Scientist: What surface does this minibinder cover on its target, a nitroreductase from Actinomycetota?

The target sequence is: MDVREINKRVIAQYRAGAEIEGMRRDRLLLLTTTGRRSGAPHTTPMMFHRDGDRVLVIASNQGAPRHPEWYLNLSADPAVTVELGDETYSATAQPLRDEDYDRVWADITRRYPFFADHEKQAGRTIPVVALRRMP

The 65-residue starting binder is: DDNEKIAELIREAFEKEKEKAKENGNTEEFIELMEDFMERFFFGGNDELAAMMQQIYLEFKEALR

Here is the predicted structure of the unmutated complex.
């Protein structure tokens, strides 16, 4: 089974409320962005971080020097769809900035030290993106 | 490519840990190690590499049976 078929299976399992092999469903969300070149939807399962009422996602791309495609997509079009648990909602993706970013990044790297390693490896600031629910 | 190289290094490391776990009777700890390690790949947002890691996880978990 190739990588794309595995990703489709993870998405299908998530949407069905089923268990996902090796991951707890309740720690994941699905983020759908608009492909910046194709215009087509691109859905990515990922873990999220809560900061108060905010849902945050982290664009470390495993320390690669390039941003992940979903981050590039939402940078071009911040209108995204979030599937979180049994809820589906429209959100505006908003990268954190300034003192807000600094506080959150310190929190994230304290809890998950491997993100500090990713930052060094990438040689770039790792974006942290708030998924702000649209009314 | 880079994701395939990373995946191959992880397979090699998991093979060594699997053999240690079989010798020590600690296969459940090895499964937990793989699950904890997979967390990184879903947090980082590299969905191609995350899918590769899930395939590796399933292969190694099946090999323990």
């Amino acid at each position: 089974m190739d990588v794309r078929e595995i990703n489709k299976r993870v998405i299908a399992q998530y949407r069905a409320g089923a268990e996902i092999e090796g991951m707890r469903r309740d720690r994941l969300l699905l983020l759908t962005t608009t492909g910046r070149r194709s215009g087509a939807p691109h859905t990515t399962p990922m873990m999220f971080h809560r900061d108060g009422d905010r849902v945050l996602v982290i664009a470390s791309n495993q320390g690669a020097p390039r941003h992940p495609e979903w981050y590039l997509n939402l940078s071009a079009d911040p209108a995204v769809t979030v599937e979180l648990g049994d809820e589906t909602y429209s959100a505006t993706a908003q990268p954190l900035r300034d003192e807000d970013y600094d506080r959150v990044w310190a929190d994230i790297t304290r809890r998950y030290p491997f993100f500090a390693d990713h930052e060094k490896q990438a040689g770039r600031t790792i974006p942290v993106v708030a998924l702000r629910r649209m009314p | 490519d880079d994701n395939e190289k990373i995946a191959e290094l992880i397979r090699e490391a998991f093979e060594k840990e699997k053999e240690k776990a079989k010798e020590n009777g600690n296969t459940e700890e090895f499964i937990e190690l793989m699950e904890d390690f997979m967390e990184r790949f879903f947090f980082g947002g590299n969905d191609e590499l995350a899918a590769m890691m899930q395939q590796i996880y399933l292969e190694f978990k099946e090999a323990l049976r």

Colleague: The site spans the target's N-terminal helix, neighboring strands and loops, and a helix bearing aromatic side chains. Every structure and binding outcome here is computed, not measured. Each round mutates the best design so far, the incumbent.

Scientist: The first round makes E39->D in the binder's second helix. What happens?

Colleague: It is predicted to be tolerated, leaving things about level. Aspartate keeps the negative charge on a shorter side chain. Neither version can be placed reliably on the target, and the starting design stays.

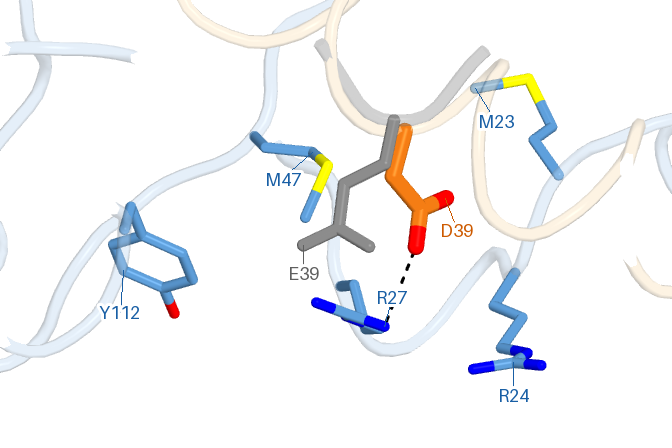
Binder mutation E39->D, with the old side chain gray, the new one orange, and target residues M23, R24, R27, M47 and Y112 blue. Only one of the repeated predictions is pictured each time, with dashes for its possible hydrogen bonds; some don't hold up in repeat predictions, and the text doesn't count them.

Scientist: What about N46->D, in the loop between the binder's second and third helices?

Colleague: That is predicted to be damaging, so it is dropped. A neutral amide becomes a similarly sized acid, but with both placements uncertain, no contact explains the loss.

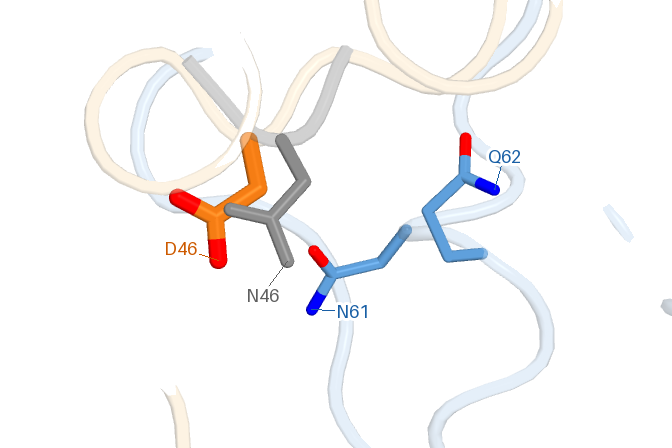
Binder mutation N46->D with target residues N61 and Q62.

Scientist: And A51->Q, in the binder's third helix?

Colleague: The prediction is damaging. Glutamine is longer and more polar than alanine, though without a dependable binding arrangement for either design, the cause is unclear. A51 stays.

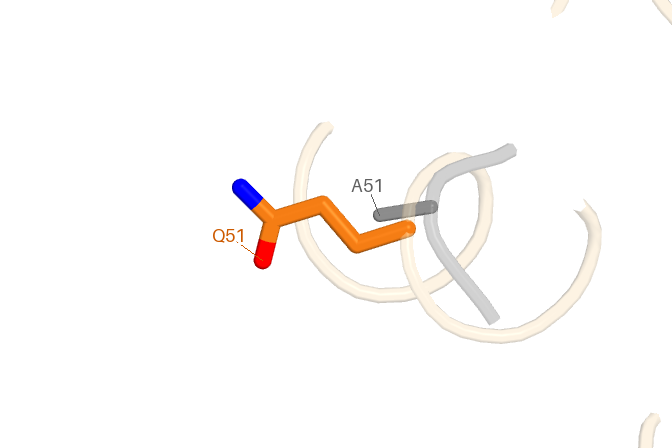
Binder mutation A51->Q, with the old binder laid onto the new pose and no target residue near enough to draw.

Scientist: How does the binder fare with F43->I in helix two and Y57->F in helix three?

Colleague: The pair is predicted to be damaging and is discarded. One mutation trades a ring for a branched aliphatic group, and the other removes a hydroxyl. There are no trustworthy contacts to compare, and their effects cannot be separated.

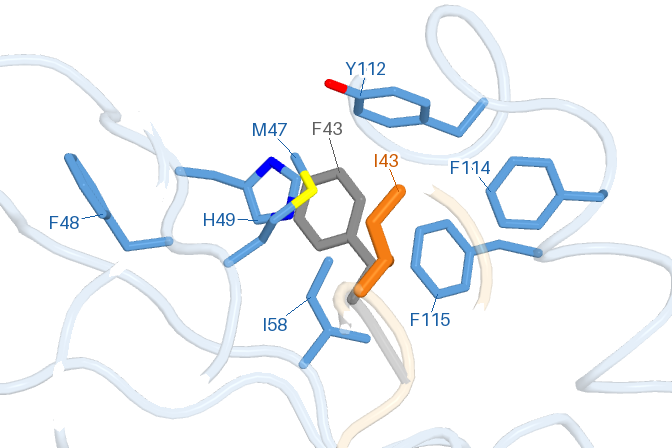
Binder mutation F43->I with target residues including M47, F48, I58, Y112 and F115.

Scientist: Suppose the binder's third helix takes E48->D and A51->T together?

Colleague: That combination is predicted to be damaging too. The acid shortens and alanine gives way to a beta-branched residue. Both replacements generally favor helices less, which might matter, but neither design docks convincingly. The start remains the incumbent.

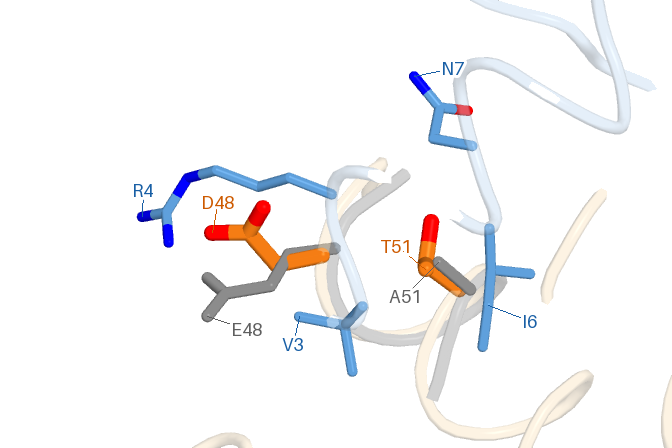
Binder mutations E48->D and A51->T with target residues V3, R4, I6 and N7.

Scientist: What does M52->L do in that same helix?

Colleague: It is predicted to be tolerated, with no real gain. Leucine lies against target V3, whereas the methionine version has no reliable placement. That hydrophobic contact makes chemical sense, but the incumbent holds.

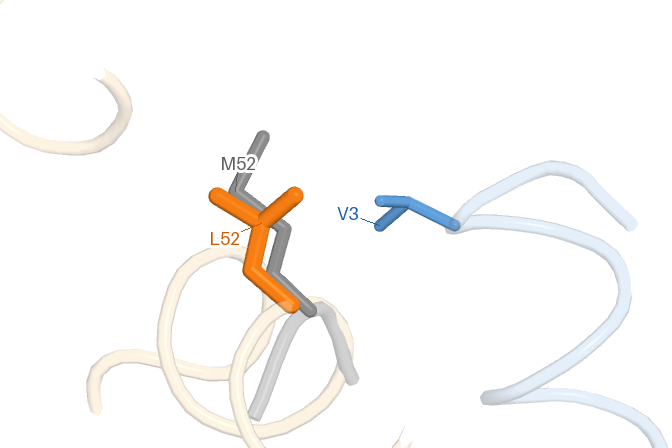
Binder mutation M52->L with target residue V3.

Scientist: This round pairs R40->F in the binder's second helix with G45->F in the following loop. What comes of it?

Colleague: Together they are predicted to be damaging, and neither is kept. Bulky rings replace a charged residue and a flexible glycine. The binding geometry is uncertain before and after, so I cannot assign a cause.

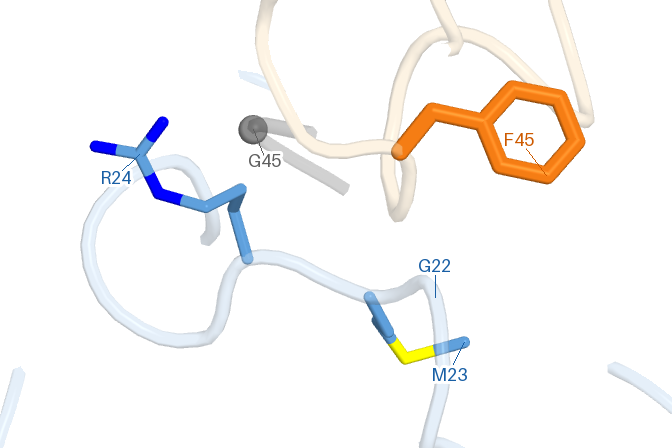
Binder mutation G45->F, with the old binder laid onto the new pose and target residues G22, M23 and R24 drawn.

Scientist: And F43->L, in the binder's second helix?

Colleague: It is predicted to be strongly advantageous and makes the new incumbent. The phenylalanine design has no settled position, while leucine nestles among target M47, F48, I58, Y112 and F115. This hydrophobic pocket plausibly fits leucine better than a large, rigid ring. Isoleucine's different branching may fit less well, but it appears only alongside Y57->F, which clouds that comparison.

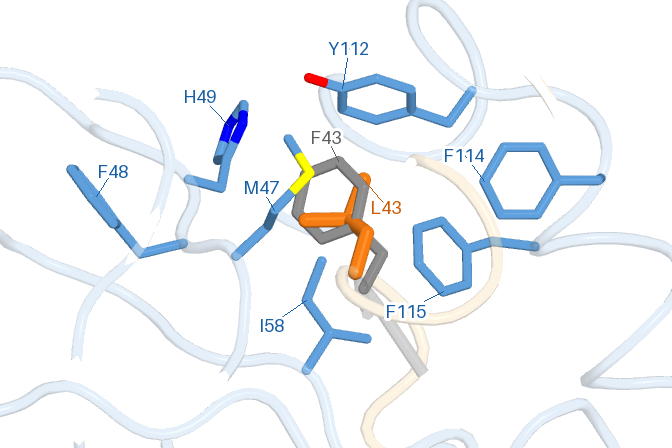
Binder mutation F43->L with target residues including M47, F48, I58, Y112 and F115.

Scientist: With L43 in place, what about G44->D at the end of that helix, plus N46->Q in the loop?

Colleague: They are predicted to be severely damaging. In the incumbent, binder G44 hydrogen-bonds through its backbone to target S60 and N61, while binder N46 rests against N61 and bonds to its side chain and backbone. The variant loses any reliable placement. Added charge or length may disrupt this close approach, and either mutation could be responsible. Both are dropped.

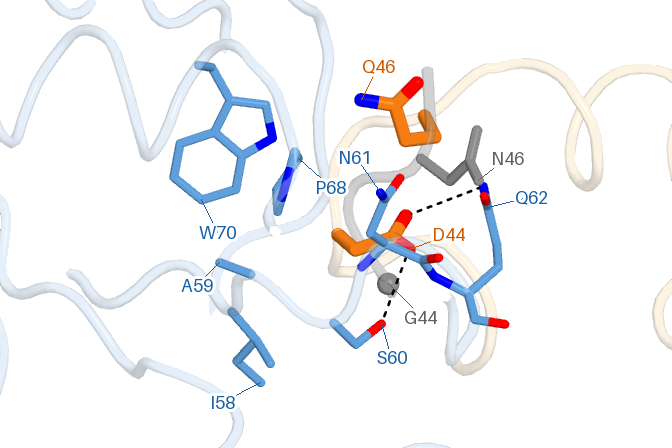
Binder mutations G44->D and N46->Q with target residues including S60, N61, Q62 and W70.

Scientist: How does R40->Q turn out in the binder's second helix?

Colleague: It is predicted to be damaging, so arginine stays. Both side chains lean on target F114, so the contacts alone do not explain it. Arginine's length and positive charge may make it a better partner for an aromatic ring.

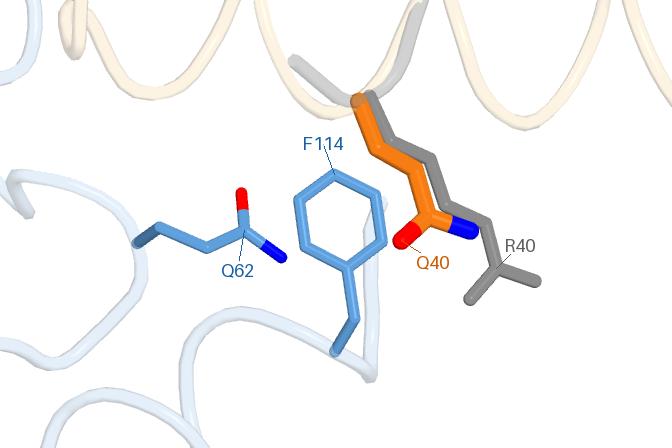
Binder mutation R40->Q with target residues Q62 and F114.

Scientist: What if R40->M comes with Q54->E in the binder's third helix?

Colleague: That round is predicted to be heavily damaging and is set aside. Beforehand, binder R40 meets target F114, and binder Q54 touches target V10 while hydrogen-bonding to R9 and the backbone of E21. Afterward, the binder cannot be positioned with confidence. Glutamate lacks glutamine's hydrogen-bond donor and might be repelled by target E21, but losing R40 could also contribute.

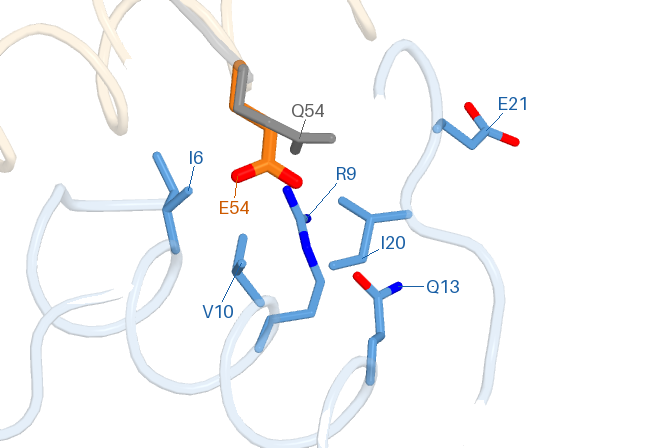
Binder mutation Q54->E, with the variant laid onto the earlier design's pose, near target residues including R9, V10 and E21.

Scientist: And D47->E, at the start of the binder's third helix?

Colleague: This one is predicted to be advantageous and is carried forward. Aspartate simply sits against target T44. Glutamate keeps that contact and adds hydrogen bonds to target N7 and H42. The charge is the same, so the extra methylene probably helps by bringing those partners within reach.

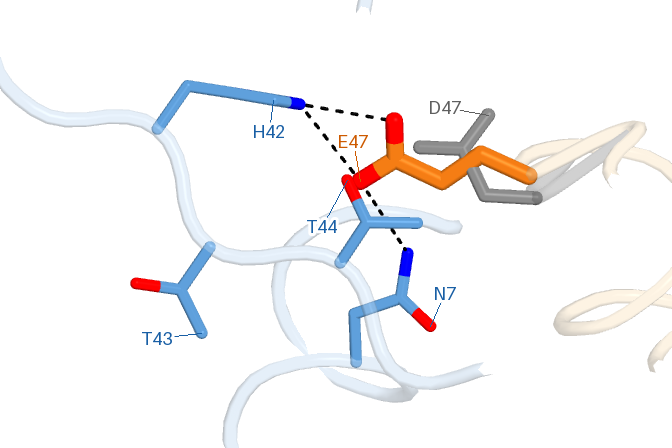
Binder mutation D47->E with target residues N7, H42, T43 and T44.

Scientist: What follows from R40->F with E48->D, in binder helices two and three?

Colleague: The pair is predicted to be damaging, leaving the incumbent in place. F40 retains target F114 and adds H118 and Q62, including a backbone hydrogen bond to the latter. D48 meets target V3 as E48 does. Binder G44 and E47 also gain hydrogen bonds, to target Q62 and T44 respectively. However, binder L43 loses target F48 and I58, and binder N46 loses its bond to the target's N61 backbone. Poorer seating in the pocket may outweigh the added contacts.

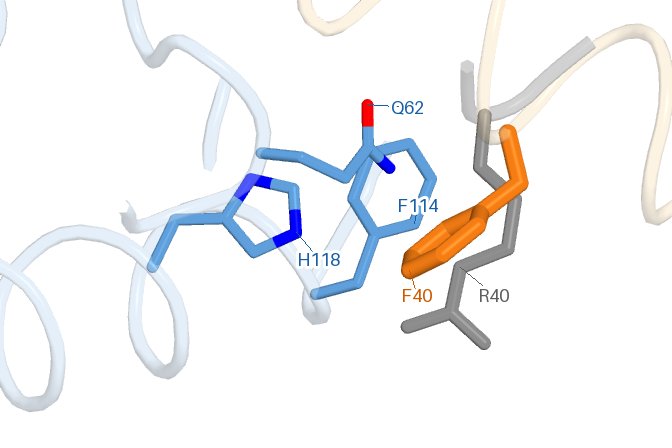
Binder mutation R40->F with target residues Q62, F114 and H118.

Scientist: How about N26->K, in the loop before the binder's second helix?

Colleague: It is predicted to be tolerated, essentially neutral. Neither residue makes lasting contact with the target, which may be why the added charge matters little. N26 stays.

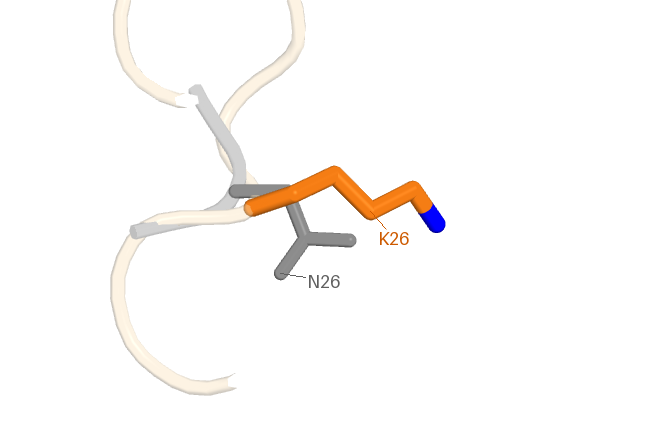
Binder mutation N26->K, with no target residue near enough to draw.

Scientist: What do F41->V and G44->S do together in the binder's second helix?

Colleague: They are predicted to be advantageous, and both enter the incumbent. F41 lies against target Q62, which the smaller valine only grazes. S44 preserves glycine's backbone pairing with target S60 and N61, and now touches Q62, hydrogen-bonding to its side chain and backbone. Binder N46 gains contact with Q62 but loses its bond to the N61 side chain. A small hydroxyl seems suited to this polar loop, and valine may make room, though neither mutation is isolated.

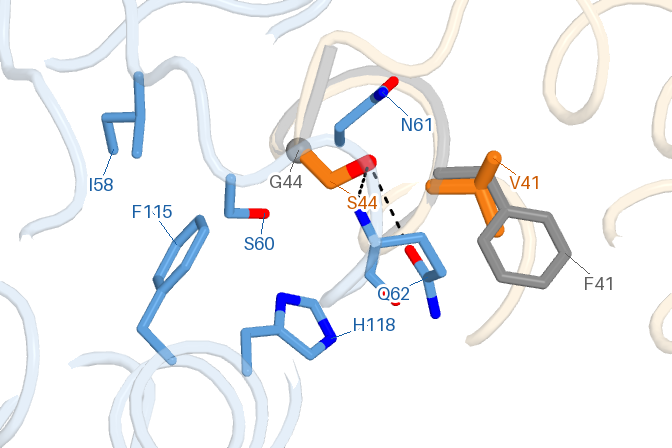
Binder mutations F41->V and G44->S with target residues including S60, N61 and Q62.

Scientist: And F37->M with E39->I, along the same helix?

Colleague: Those are predicted to be tolerated, without a clear difference. Methionine gives up phenylalanine's faint contact with target Q62, while isoleucine keeps target M47 and adds R27. Binder F42 exchanges target P45 for L28. The trades may cancel out, and the incumbent is retained.

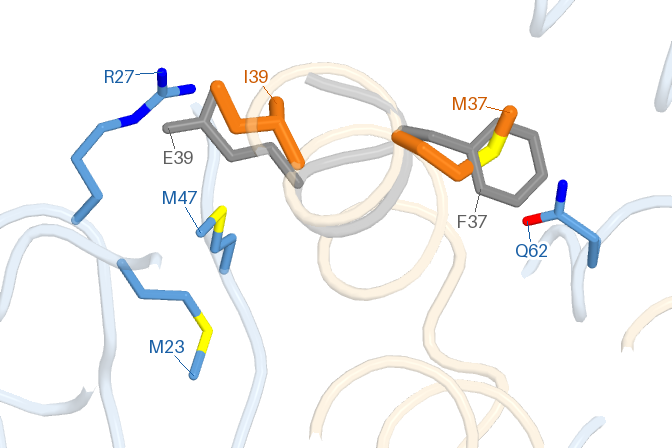
Binder mutations F37->M and E39->I with target residues M23, R27, M47 and Q62.

Scientist: What about N46->H in the binder's loop?

Colleague: Histidine is predicted to be tolerated, roughly on a par with asparagine, and is not adopted. It still touches target N61 and Q62 but lacks the hydrogen bond to the N61 backbone. Elsewhere, binder E4 and A7 pick up target M1, while binder E48 loses target V3. The missing bond may be dispensable or compensated.

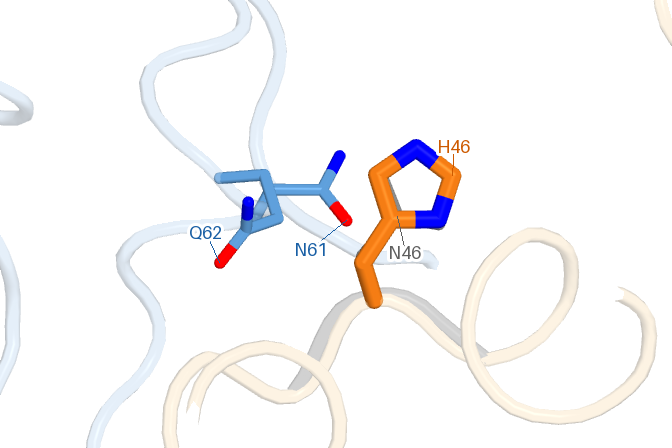
Binder mutation N46->H with target residues N61 and Q62.

Scientist: Which design comes out best overall?

Colleague: The one carrying F41->V, F43->L, G44->S and D47->E. It is predicted to be far better than the start, with a confidently modeled interface.

Its sequence is: DDNEKIAELIREAFEKEKEKAKENGNTEEFIELMEDFMERVFLSGNEELAAMMQQIYLEFKEALR

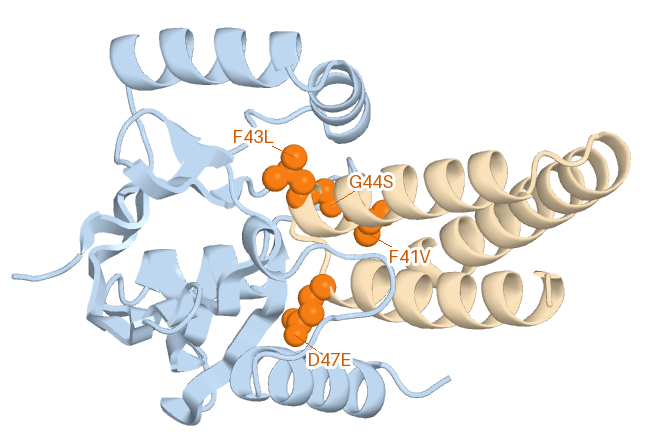
The whole final complex, with the target pale blue, the binder pale orange, and side chains that differ from the start as orange spheres.

Scientist: So what does this target want from a binder?

Colleague: The predictions favor leucine at binder position 43, seated among target M47, F48, I58, Y112 and F115, and glutamate at binder position 47, long enough to reach target N7 and H42. They also favor a small residue at binder position 44 that pairs backbones with target S60 and N61. Serine there, accompanied by binder V41, engages target Q62 as well.

Around that core, they favor keeping binder R40 against target F114, and the amide of binder Q54 by the target's E21 backbone, though Q54 is never mutated alone. In the model, binder F42 pairs backbones with target M47, binder G45 bonds to target W70, and binder A51 and M52 cover target V3.

The predictions argue against phenylalanine at binder position 43, against replacing R40, and against combining an acid at 44 with glutamine at 46. Extra contacts seem a poor trade if the binder's L43 gives up part of its pocket.